# Minibinder mutations at a mixed aromatic and polar site on a 2Fe-2S protein

A binder for this site must cover a patch of aromatic rings and proline while also accommodating neighboring loops rich in hydrogen-bonding groups and lysines. The target is a 2Fe-2S iron-sulfur cluster binding domain-containing protein from Bacillaceae, and the binder is a helical minibinder of 91 residues. All structures and binding outcomes here are computational estimates, and none has been measured.

Target sequence: MKKLTIGSLKYGSVKSTVLVNSPVIMEKPRDNNPTTIATETNKVVDISQNGYNFKVEVIKGQSLLDAALEQNMPLNYSCKKGTCGKCKVSVINGEQYLQPVNNLEEKKLHLSIKNGHRLACQAIVK

Starting binder: SNSEEELEKIKKEIMKMIEEMKKDAKKLIKDAKKKGKKEILEDAKDMLEYLKDKEKSLKNGKIEKEYYPMIRDILKDNREFLEELIKEVKN

Co-folded model of the target and the binder:
């Protein structure tokens, strides 16, 4: 949990410690630019992987993985074919923007789907 | 504070891990081809491409330094997986 000594990453403040706190730049004093307010034109899916949270802007037809990688979010992956499971993420918010869980995800994740887990390479944006 | 210096140390560790794992993945690809282990071959190719992509992203400076510990943790897990494949190819 506290592999996030990156608390020093932002202007000197160590985020504590920990727990399941959103680890990375949660308390950044960032202005709300770019527009973080949801307009009807931007869909955002909030995900977690390895204790890190990401707000991924998504576009219809795109996989969740590709969207995150284009935004320089260093998600883990390998096969991109839904068989290895390395792209597993927890979807915190915005699942309504994703196509339903597919058969490959059901095979790999089984009961974890009830906990909001998806394979990012297989979760296609509606 | 130690944050900037620590993050640079982690980046150097990451780049070293990537280089070592690329070497191992390339050897695994050759071994898997020779032994006809198609699933291991595919996994090794996927691993090599992942490592090349991450190396490129790190060199281009587009990944925020605050993500370096996440990348290191991912690479440690992927190294364990790669080592398992290397053992399996010998069977």
């Amino acid at each position: 949990m506290k592999k996030l000594t990156i608390g020093s990453l932002k202007y000197g403040s160590v985020k504590s410690t920990v727990l399941v706190n959103s680890p990375v730049i949660m308390e950044k004093p960032r202005d709300n630019n770019p527009t973080t307010i949801a307009t009807e034109t931007n869909k955002v899916v909030d995900i977690s992987q390895n204790g890190y949270n990401f707000k991924v802007e998504v576009i219809k037809g795109q996989s969740l993985l590709d969207a995150a990688l284009e935004q320089n979010m260093p998600l883990n992956y390998s096969c991109k074919k839904g068989t290895c499971g390395k792209c597993k993420v927890s979807v915190i918010n915005g699942e309504q923007y994703l196509q339903p869980v597919n058969n490959l995800e059901e095979k790999k994740l089984h009961l974890s789907i009830k906990n909001g887990h998806r394979l990012a390479c297989q979760a296609i944006v509606k | 504070s130690n944050s900037e210096e620590e993050l640079e140390k982690i980046k150097k560790e990451i780049m070293k891990m990537i280089e070592e794992m690329k070497k191992d993945a390339k050897k695994l690809i050759k071994d898997a081809k020779k032994k006809g282990k198609k699933e291991i071959l595919e996994d090794a190719k996927d691993m090599l491409e992942y490592l090349k992509d991450k190396e490129k992203s790190l060199k281009n400076g587009k990944i925020e330094k605050e993500y370096y510990p996440m990348i290191r943790d991912i690479l440690k897990d992927n190294r364990e997986f790669l080592e398992e494949l290397i053992k399996e190819v010998k069977n």

Initially, helix 3 of the binder places Tyr67, Met70 and Ile71 on the patch formed by target Tyr52, Phe54 and Pro74. Further along, binder Ile74 and Asn78 meet target Asn76, and binder Phe81 rests on target Lys86. Helix 2 sets Asp46, Tyr50 and Asp53 against the target loop from Tyr77 to Cys79. Each variant is built on the running best and compared with it, beginning with this design.

## K62P

K62P is predicted to impair binding. Both lysine and proline in this binder loop only graze target Asn72, but the pose shifts. The contacts offer no explanation, although proline may restrict the loop's backbone unfavorably.

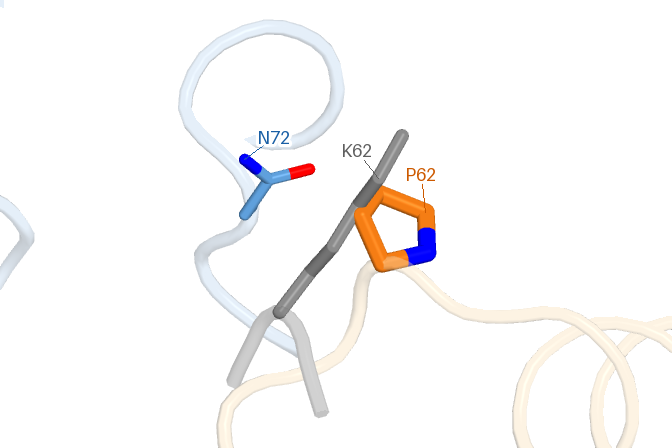
K62P beside target Asn72, with the old side chain in gray, the new one in orange and target residues in blue. Dashes in these pictures mark polar contacts in a single prediction; the description keeps to bonds found in a majority of the models.

## I74M

The I74M variant comes out behind in the prediction. In helix 3, isoleucine packs against target Asn76, whereas methionine also reaches target Pro74 in a shifted pose. The extra contact brings no net benefit, perhaps because a flexible chain fits less snugly than a compact, branched one.

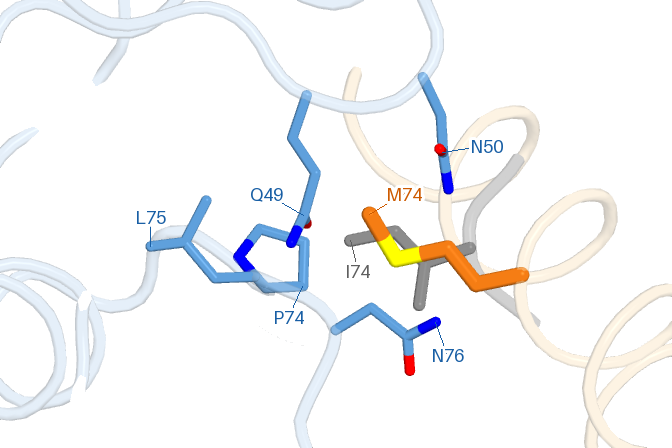
I74M with target Gln49, Asn50, Pro74, Leu75 and Asn76.

## M70L

M70L is expected to reduce affinity. Methionine in helix 3 spans target Gln49, Tyr52, Phe54 and Pro74, while leucine retains only Tyr52 and Pro74. The hydrogen bond from binder Asn78 to target Asn76 also disappears. Methionine's reach appears to suit this broad patch.

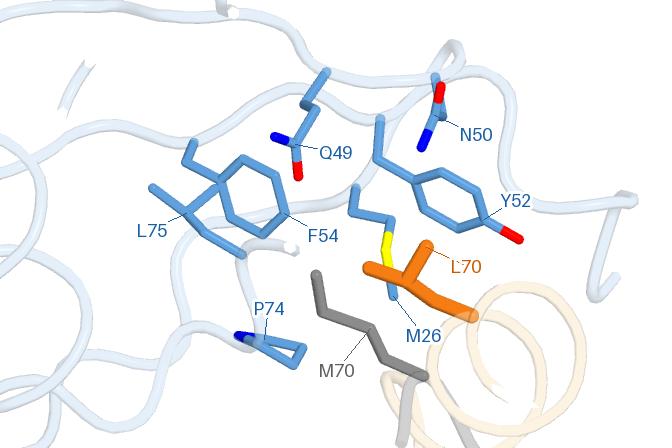
M70L with nearby target residues, including Gln49, Tyr52, Phe54 and Pro74.

## K54Y

K54Y is predicted to be severely damaging. The helix 2 lysine lies at the margin of target Pro74 and Leu75, and with tyrosine no reliable complex is modelled. A rigid ring may be too bulky here.

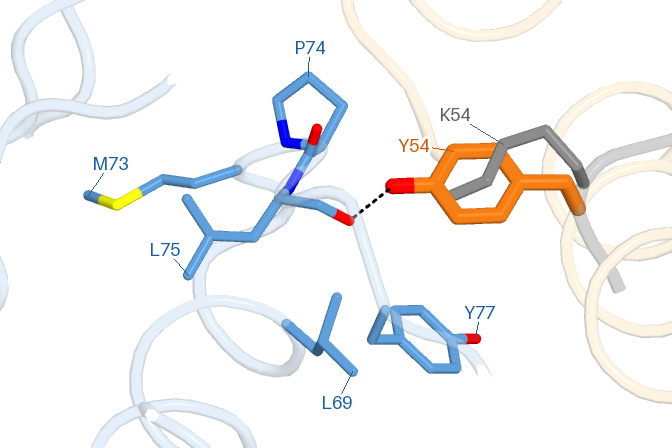
K54Y with target Leu69, Met73, Pro74, Leu75 and Tyr77.

## Y67K

The Y67K variant is predicted to bind far worse. Tyrosine in helix 3 lies against target Tyr52, Phe54 and Pro74, whereas the lysine variant cannot be placed with confidence. Exchanging a flat ring for a charged chain probably removes central nonpolar packing.

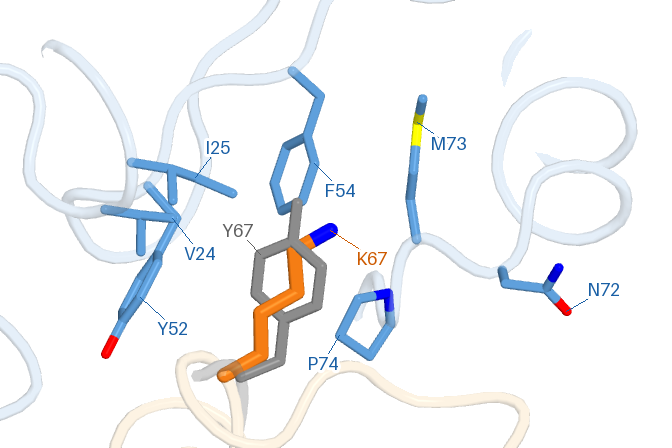
Y67K laid onto the earlier design's pose, with target residues including Tyr52, Phe54 and Pro74.

## I71D

I71D is expected to reduce affinity sharply. This helix 3 isoleucine covers target Pro74, and aspartate leaves the binding mode uncertain. A proline ring offers a carboxylate no hydrogen-bond donor, so burying the charge is likely costly.

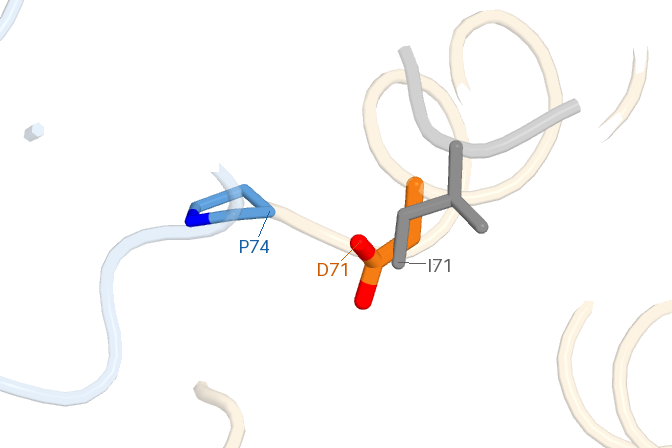
I71D next to target Pro74.

## I74L

With I74L, the binder is predicted to bind worse. Leucine keeps isoleucine's contact with target Asn76, so no lost partner accounts for the result. Together with I74M, this suggests a preference for isoleucine's particular shape, branched close to the backbone.

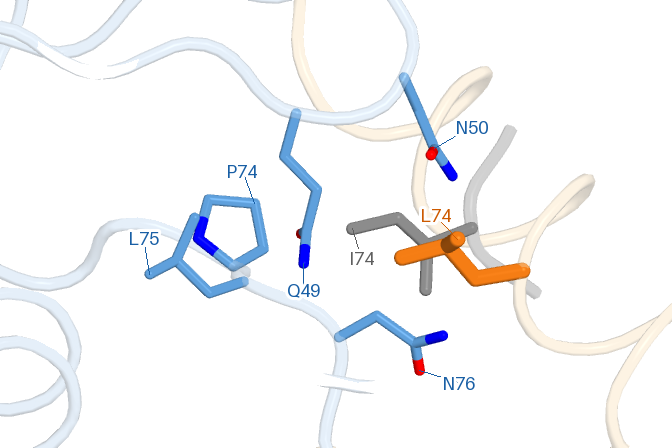
I74L with target Gln49, Asn50, Pro74, Leu75 and Asn76.

## N78V

N78V comes out far behind in the prediction. Asparagine in helix 3 hydrogen-bonds to target Asn76, and the valine variant has no dependable pose. Valine's side chain cannot form such a bond and may leave the target's amide without a partner.

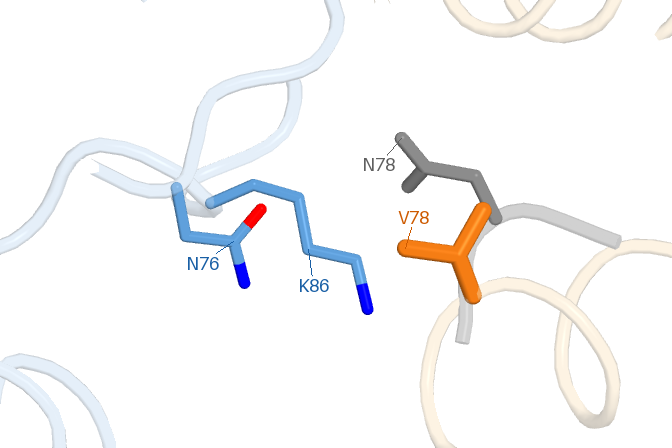
N78V with target Asn76 and Lys86.

## D46L

D46L is predicted to be tolerated, with little net change. Aspartate in helix 2 contacts target Ser78 and Cys79, while leucine keeps only Cys79. The pose shifts, and binder Asn78 and Phe81 lose their respective contacts with target Asn76 and Lys86. Why these losses cost so little is unclear. The starting design remains the running best.

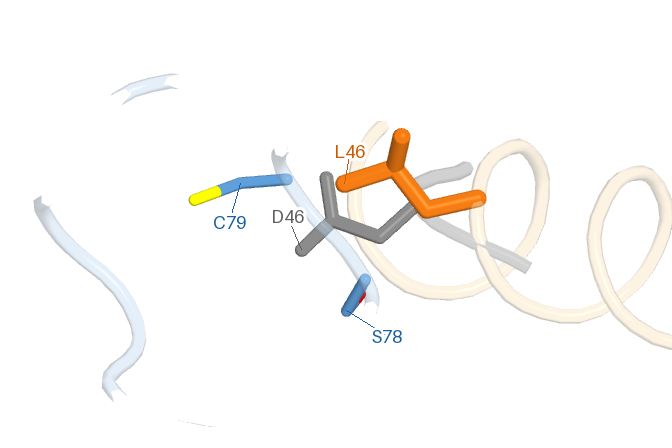
D46L with target Ser78 and Cys79.

## D73E

D73E is predicted to improve binding. The helix 3 aspartate has no persistent target contact, while the longer glutamate just brushes target Asn50 in a shifted pose. So light a touch hardly explains the gain, which may reflect the repositioning or glutamate's greater helix propensity. The mutation is carried forward in the running best.

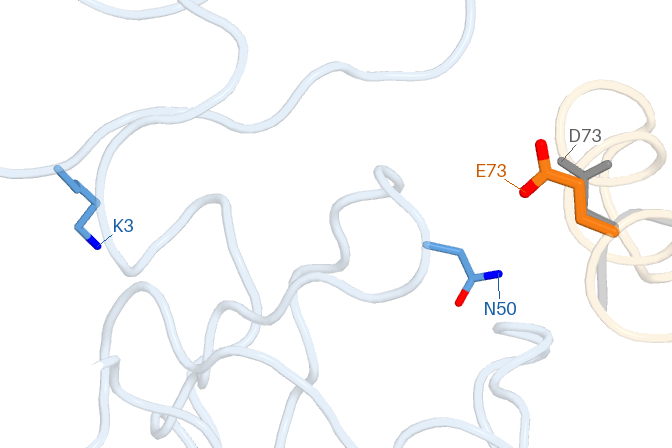
D73E with target Lys3 and Asn50.

## N78H

N78H is expected to enhance affinity. In the running best, binder Asn78 hydrogen-bonds to target Asn76 and Lys86. As the pose adjusts, histidine keeps the Asn76 bond, adds one to the backbone of target Tyr77 and packs against Lys86. Unlike valine, its ring supplies polar atoms as well as packing surface, a combination that plausibly suits this loop. N78H joins D73E in the running best.

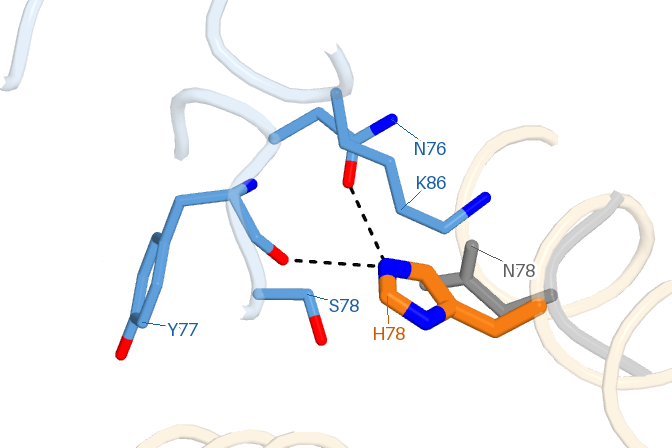
N78H with target Asn76, Tyr77, Ser78 and Lys86, the old binder laid onto the new pose.

## P69V

P69V is predicted to impair binding greatly. Either residue only skims target Tyr52, but the pose moves, breaking the hydrogen bond from binder Asp53 to target Tyr77 and separating binder Met70 from target Gln49. Proline may shape the early part of helix 3 in a way that aligns these contacts.

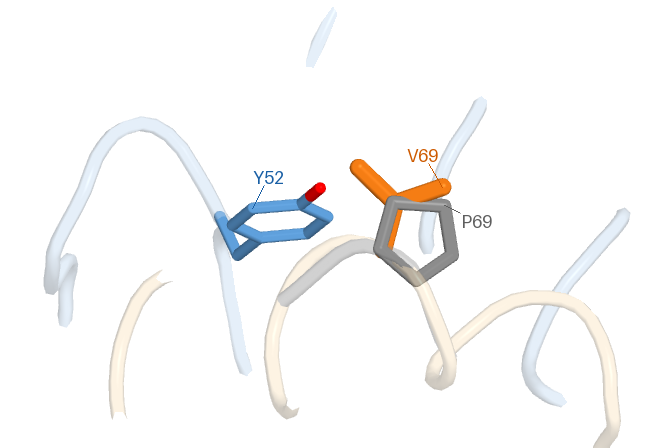
P69V beside target Tyr52, the old binder laid onto the new pose.

## M47K

The prediction places M47K far behind the running best. Methionine and lysine at this helix 2 position both make only glancing contact with target Ser78, though the pose shifts. A possible cause is repulsion from the site's positive charges, target Lys80, Lys81 and Lys86.

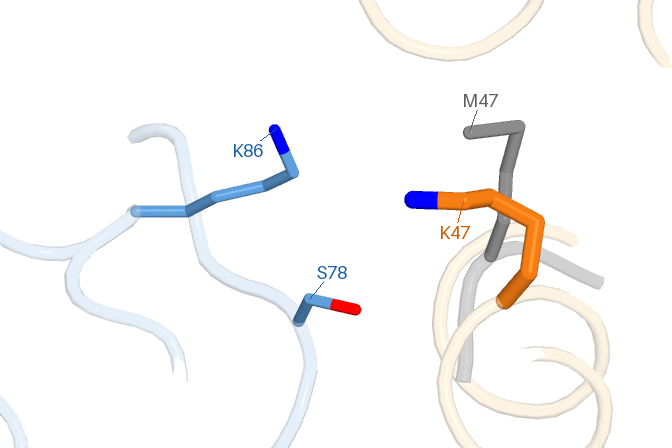
M47K with target Ser78 and Lys86.

## E64Q

E64Q leaves predicted binding essentially unchanged. Neither side chain in this binder loop contacts the target steadily, and despite a shift in pose, the charge appears dispensable. The mutation is not retained.

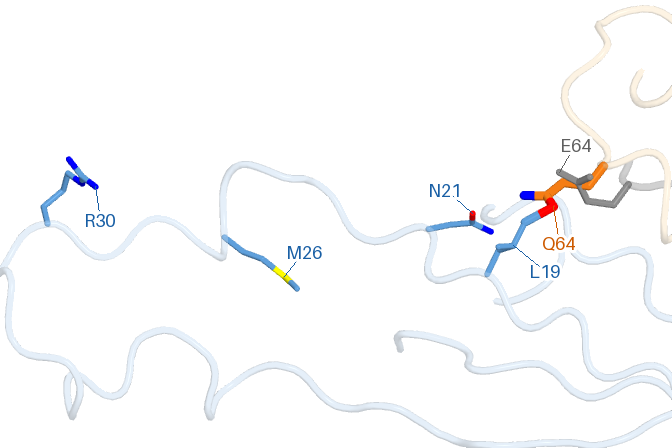
E64Q with target Leu19, Asn21, Met26 and Arg30.

## I63V

I63V is predicted to be damaging. Both residues in this binder loop sit at the fringe of target Asn72, so the contacts do not reveal a cause. The missing methyl group may matter for the binder's own packing.

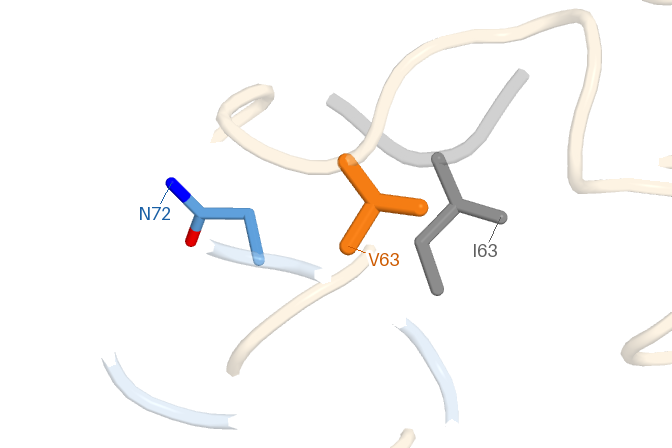
I63V beside target Asn72.

## M47E

The M47E variant comes out ahead in the prediction. Where methionine only grazes target Ser78, glutamate forms a hydrogen bond to it, with a shift in pose. The contrast with M47K suggests that this lysine-rich region favors a negatively charged hydrogen-bond acceptor. The mutation is kept.

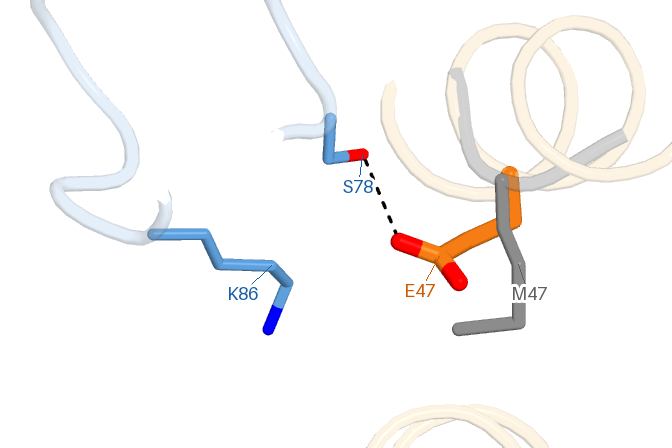
M47E with target Ser78 and Lys86.

## The resulting design

The best design overall combines D73E, N78H and M47E. It is predicted to bind far better than the starting design, with a confidently modelled interface.

Final binder: SNSEEELEKIKKEIMKMIEEMKKDAKKLIKDAKKKGKKEILEDAKDELEYLKDKEKSLKNGKIEKEYYPMIREILKDHREFLEELIKEVKN

Binder Asp46 now forms a salt bridge with target Lys81. Binder His78 retains its bond to target Asn76 and its packing on Lys86, although the backbone bond to Tyr77 is no longer evident.

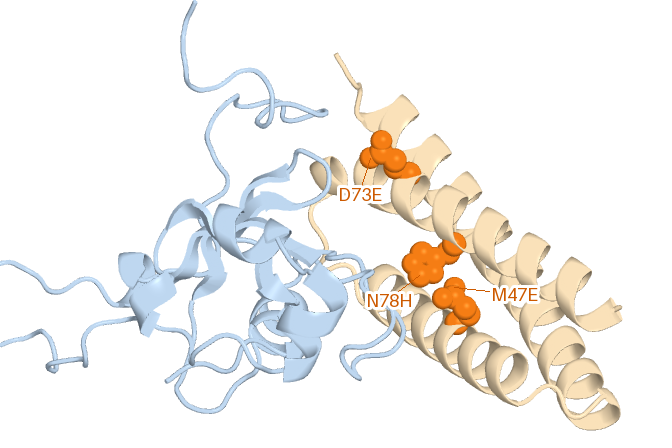
The final complex, with the target in pale blue, the binder in pale orange and side chains that differ from the start as orange spheres.

## What the predictions favor

Over target Tyr52, Phe54 and Pro74, the predictions favor nonpolar coverage from the binder: an aromatic ring at 67, methionine's long chain at 70 and isoleucine at 71. Near target Asn76, they favor isoleucine at binder position 74 and a hydrogen-bonding side chain at 78, where histidine does best of those tried.

Along the lysine-rich loop, they favor glutamate at binder position 47 to meet target Ser78. Glutamate is also preferred to aspartate at peripheral position 73. Binder Tyr50 and Asp53 engage target Tyr77, and binder Phe81 covers target Lys86, but these positions are untested. Positions 46 and 64 tolerate the replacements tried.

The changes to avoid in the binder are charged residues at 67 or 71, lysine at 47, a bulky ring at 54, valine at 78, and even conservative nonpolar swaps at 70 or 74. The predictions also favor keeping Lys62, Ile63 and Pro69, which matter despite having little direct contact with the target.